A helical minibinder at the surface of mitochondrial thioredoxin

The starting design was a 73-residue helical minibinder, modelled against mitochondrial thioredoxin with a loop and two helices facing the target. All structures and effects on binding described here came from prediction, not from laboratory measurement.

Target sequence: MTSRLLCNLGMRYFSQSPTVSTKISRHVLKRNIQTTWSARDIFTVQDEKDFQDKVVGSKRPVVVEFHATWCGPCKMLMPRMEKQMVNYNDKVDMAKVDIDELPDVAMEYNVGAVPSVLLIKDGKVLDKFVGLKDEDQIDTFLTNAAKQ

Starting design: DRKEEILEKMYNIILDHPKVMERFEKEVEKRGGASDEEEFEIMLDAIQKSIDSEQPISYKLMKKMYEEFKKAQ

In the binder's loop, P56 and S58 lay against target W70 and formed backbone hydrogen bonds with V114 and G112, respectively, while Q55 rested on target V130 and I57 on A113. Binder helix 4 covered a short target helix, with L61, K64, M65 and E68 gathered around target M107. From binder helix 1, K9 and I13 reached the target stretch from M107 to G112. Each candidate was made from the best design so far, called the working design, and compared with it.

The first candidate carried I57Q, and computed binding went down sharply. The loop isoleucine had packed against target A113, whereas with glutamine no reliable complex was predicted. A polar amide was probably a poor substitute for a branched hydrocarbon on this nonpolar spot.

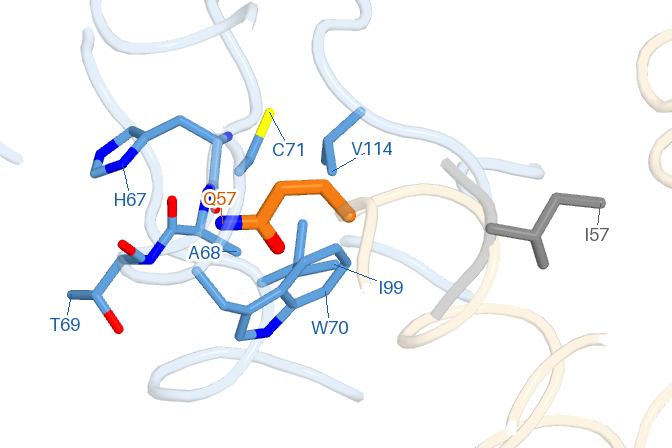
I57Q overlaid on the earlier pose near target W70, I99 and V114, with the old side chain gray, the new one orange and target residues blue. Dashes in these pictures mark polar contacts in a single prediction; the discussion ignores those that don't recur across predictions.

E54F with S58A came out far behind in the prediction. Binder E54 had only grazed the target around P73, while S58 had lain on W70 and bonded to G112, and the candidate had no dependable pose. Alanine retains the backbone groups for that bond, so the lost hydroxyl or the bulky phenylalanine may have been responsible.

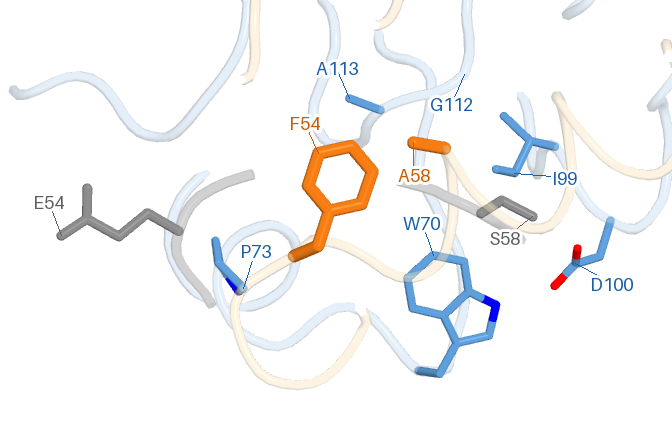
E54F and S58A laid onto the earlier pose, with target W70, P73, D100 and G112.

P56Y was predicted to be strongly deleterious. Proline had sat against target W70 with its backbone bonded to V114, and the tyrosine variant could not be placed with confidence. Proline restricts the backbone and offers a compact surface to a tryptophan ring, and tyrosine plausibly sacrificed both advantages.

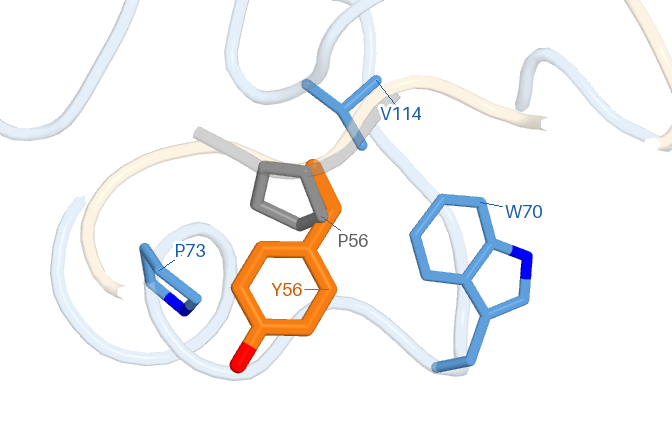
P56Y superposed on the earlier pose beside target W70, P73 and V114.

With K64Y, computed binding went up. The helix 4 lysine had touched target P103 and M107 and formed a salt bridge with D104. Tyrosine packed against all of these and hydrogen-bonded to D104, suggesting that a broad ring with a polar tip suited this partly nonpolar surface. Binder L61 lost contact with M107, and binder E68 no longer sat near the like charge of D104, which may have eased a repulsion. This candidate became the working design.

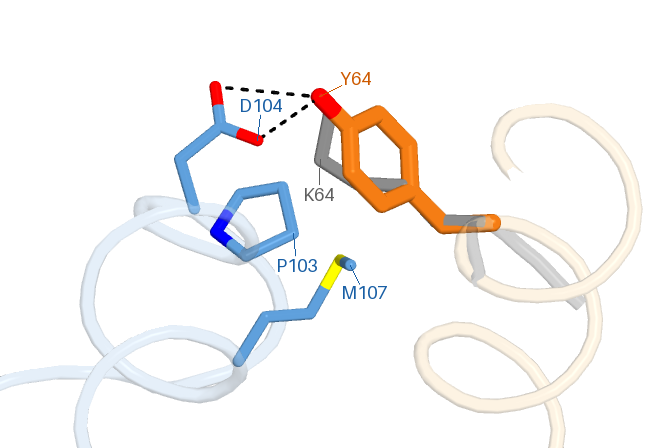
K64Y with target P103, D104 and M107, the old binder laid onto the new pose.

The loop mutation P56V came out far behind in the prediction. Valine preserved the contact with target W70 and the backbone bond to V114, but binder Q55 lost V130 and I57 lost A113. Proline thus appeared to hold its neighbours in position as well as making contacts itself.

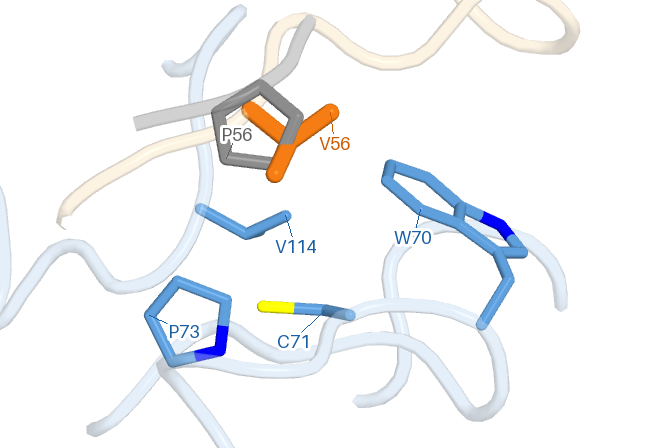
P56V among target W70, C71, P73 and V114.

E5D, in helix 1, was predicted to be beneficial. Neither glutamate nor the shorter aspartate made steady contact with the target, so the interface offered no explanation. The mutation joined K64Y in the working design.

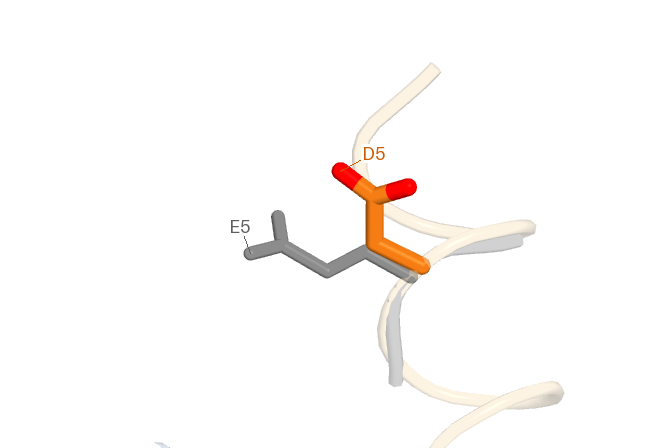
E5D, with the old binder laid onto the new pose and no target residue near enough to draw.

Computed binding fell steeply when P56M was combined with S58I. In the working design both loop residues lay on target W70, and S58 also touched I99 and hydrogen-bonded to D100. The candidate yielded no trustworthy pose. Methionine lacks proline's rigidity and isoleucine lacks serine's hydroxyl, so either could have unsettled the loop.

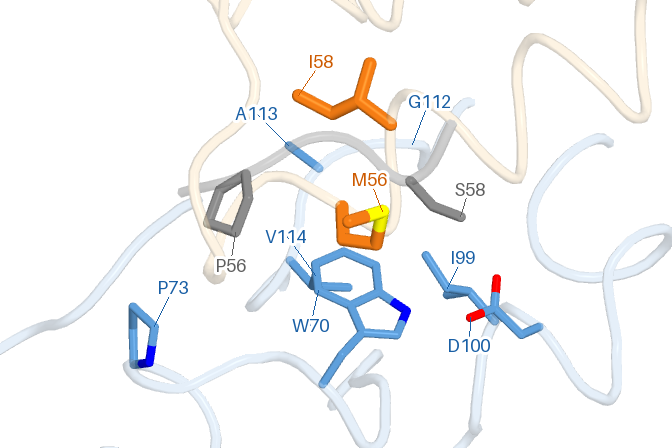
P56M and S58I overlaid on the earlier pose, with target W70, I99, D100 and V114.

L7F and N12Q together were predicted to be neutral. In helix 1, L7 had merely brushed target R4 and phenylalanine found no steady partner, while the contact of N12 with target N110 became faint with glutamine. These contacts seemed peripheral, and the working design stayed unchanged.

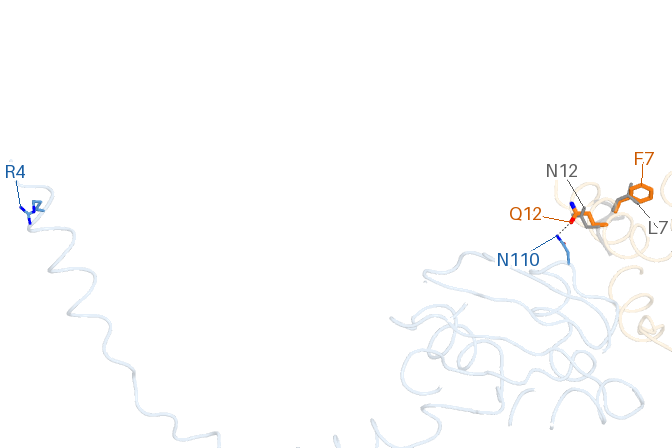
L7F and N12Q with target R4 and N110.

The candidate pairing L15M with Q55F came out behind in the prediction. In helix 1, methionine lost the contact that L15 had made with target L9. In the loop, phenylalanine kept glutamine's contact with target V130 and added A113. The extra packing brought no net benefit, although the loss could not be assigned to either mutation.

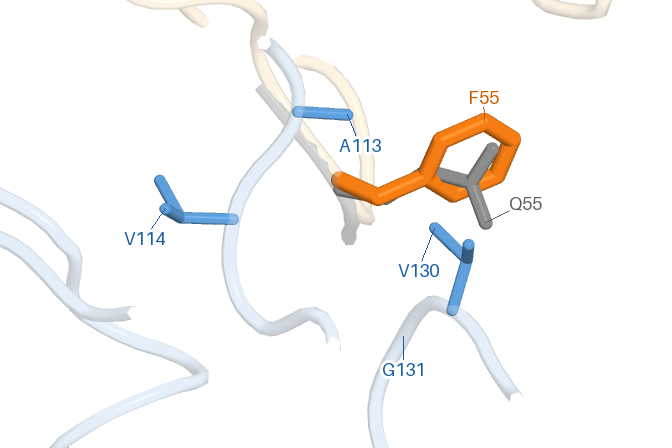
Q55F beside target A113, V114, V130 and G131.

P56R with Y64I was predicted to be very harmful, and no convincing complex emerged. Arginine put a long, charged chain where proline had met target W70, and isoleucine removed both the ring over P103 and the hydroxyl bonded to D104. Either could have contributed, though the earlier proline replacements suggested that P56R might have sufficed.

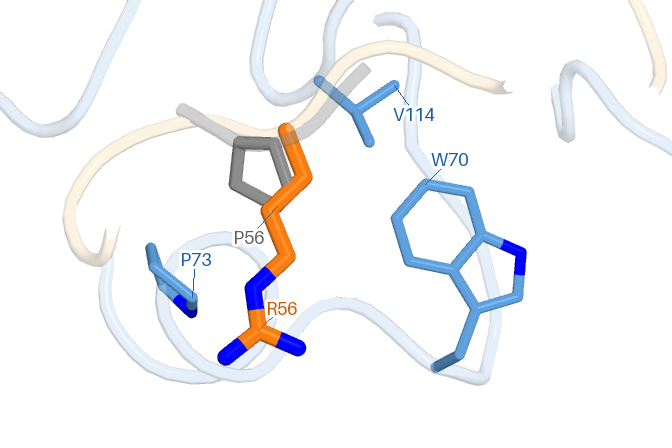
P56R near target W70, P73 and V114.

D16S with E39R left computed binding about level. Serine gave up a salt bridge between binder D16, in helix 1, and target K128, while position 39 in helix 3 made no steady target contact with either side chain. The bridge therefore seemed dispensable, at least in this pairing, and neither mutation was kept.

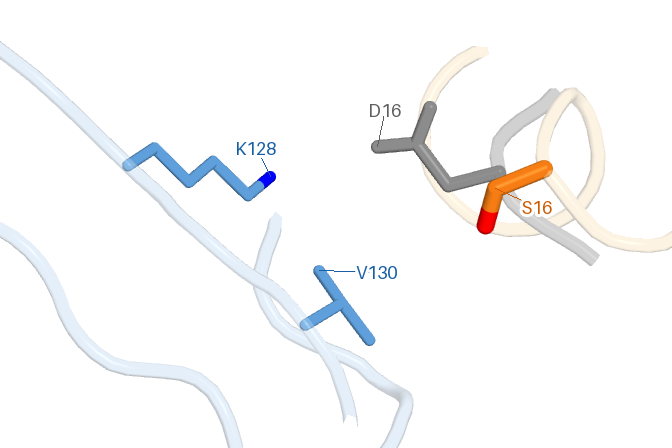
D16S with target K128 and V130.

P56V was tried again, now alongside the inherited E5D, and computed binding dropped markedly. This time no reliable pose remained to show the contacts with target W70 and V114. The repeat supported the inference that a small nonpolar side chain could not replace proline's ring.

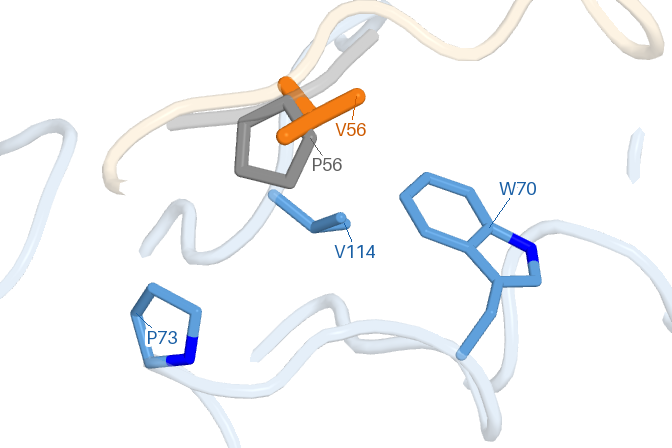
P56V next to target W70, P73 and V114.

K9R together with Q55Y was predicted to be highly deleterious. Binder K9 had touched target M107 and hydrogen-bonded to the backbone of M107 and E108, and Q55 had rested on V130. The candidate could not be positioned confidently. Arginine keeps the charge but changes the hydrogen-bonding geometry, and tyrosine enlarges the loop, so the cause was ambiguous.

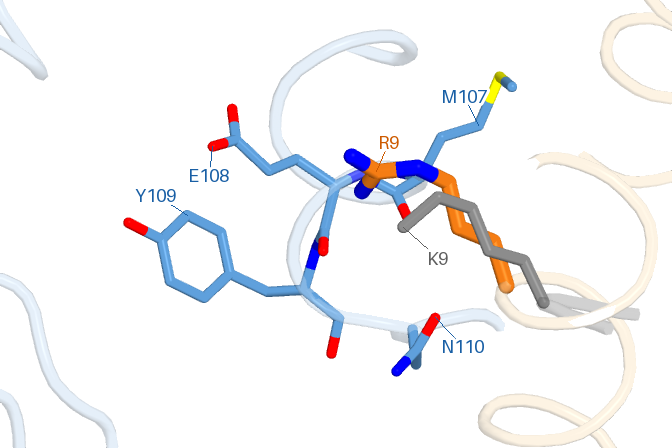
K9R laid onto the earlier pose near target M107, E108, Y109 and N110.

N12D was predicted to be harmless, though no improvement. Aspartate only skimmed target N110, against which the asparagine had packed. As with glutamine, loosening this helix 1 contact seemed to matter little, and N12 was retained.

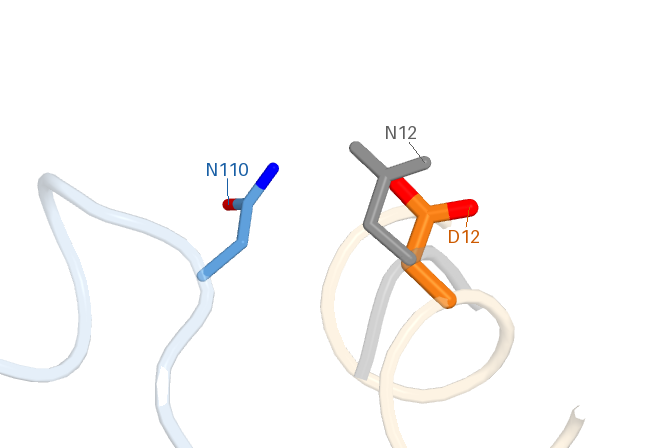
N12D beside target N110.

S53P with L61F came out ahead in the prediction. Loop position 53 stayed at the fringe of target P73 as either residue. In helix 4, L61 had packed on target I99, P103 and A106, and phenylalanine kept these while also reaching M107, V111 and G112. The larger ring probably filled this nonpolar patch better, but proline may also have stiffened the loop, and neither was tested alone. Both entered the working design.

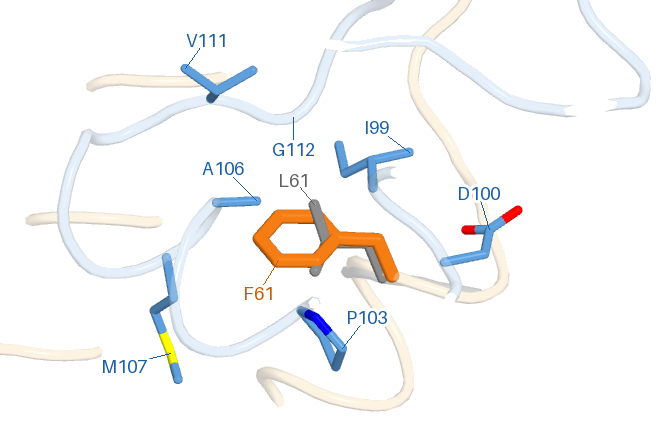
L61F amid target I99, P103, A106, M107, V111 and G112.

When Q55Y was made by itself, computed binding went down substantially. Tyrosine kept glutamine's contact with target V130 and added G131, but binder I57 lost its hold on A113. The ring may have displaced the loop, and this mutation could account for the earlier result with K9R.

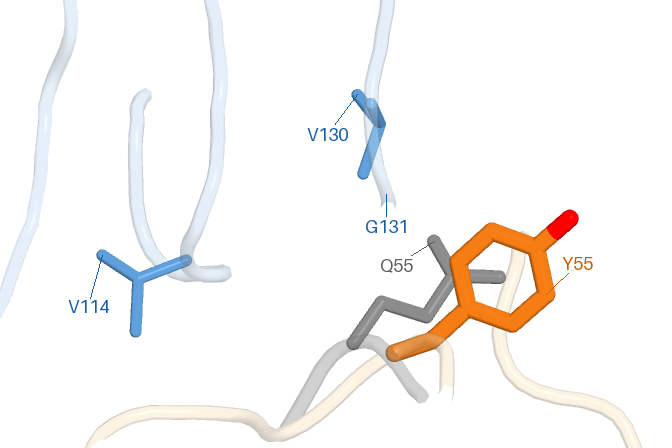
Q55Y near target V114, V130 and G131.

The best design overall carried E5D, S53P, L61F and K64Y. It came out far ahead of the starting design in the prediction, with a confidently modelled interface.

Final design: DRKEDILEKMYNIILDHPKVMERFEKEVEKRGGASDEEEFEIMLDAIQKSIDPEQPISYKFMKYMYEEFKKAQ

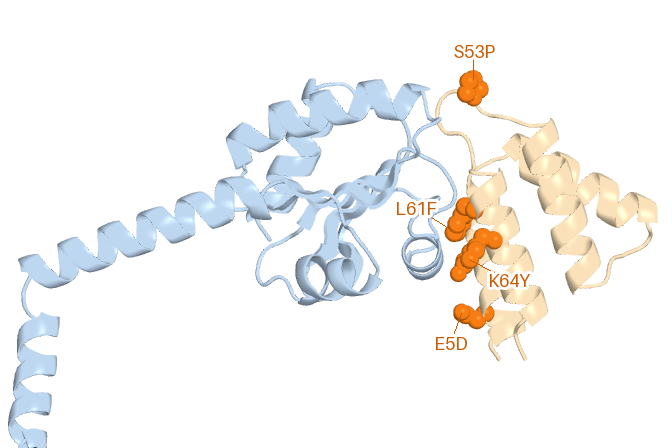
The whole final complex, with the target pale blue, the binder pale orange and side chains that differ from the start as orange spheres.

Taken together, the predictions favored a binder that kept the core of its loop intact: proline at 56 against target W70, nonpolar isoleucine at 57 on A113, and backbone hydrogen bonds to V114 and G112. They also favored glutamine at 55 and, less certainly because it was never changed alone, a small hydrogen-bonding serine at 58 near target D100. On helix 4 they favored aromatic side chains, with tyrosine at 64 spanning target P103 and D104 and probably phenylalanine at 61 on the patch around A106. Binder K9 and I13 anchored helix 1 in the models, though their individual importance was not established, while positions 7, 12, 16 and 39 appeared tolerant. The changes to avoid were replacing P56, making position 57 polar and putting an aromatic ring at 55, where added contacts came with weaker predicted binding.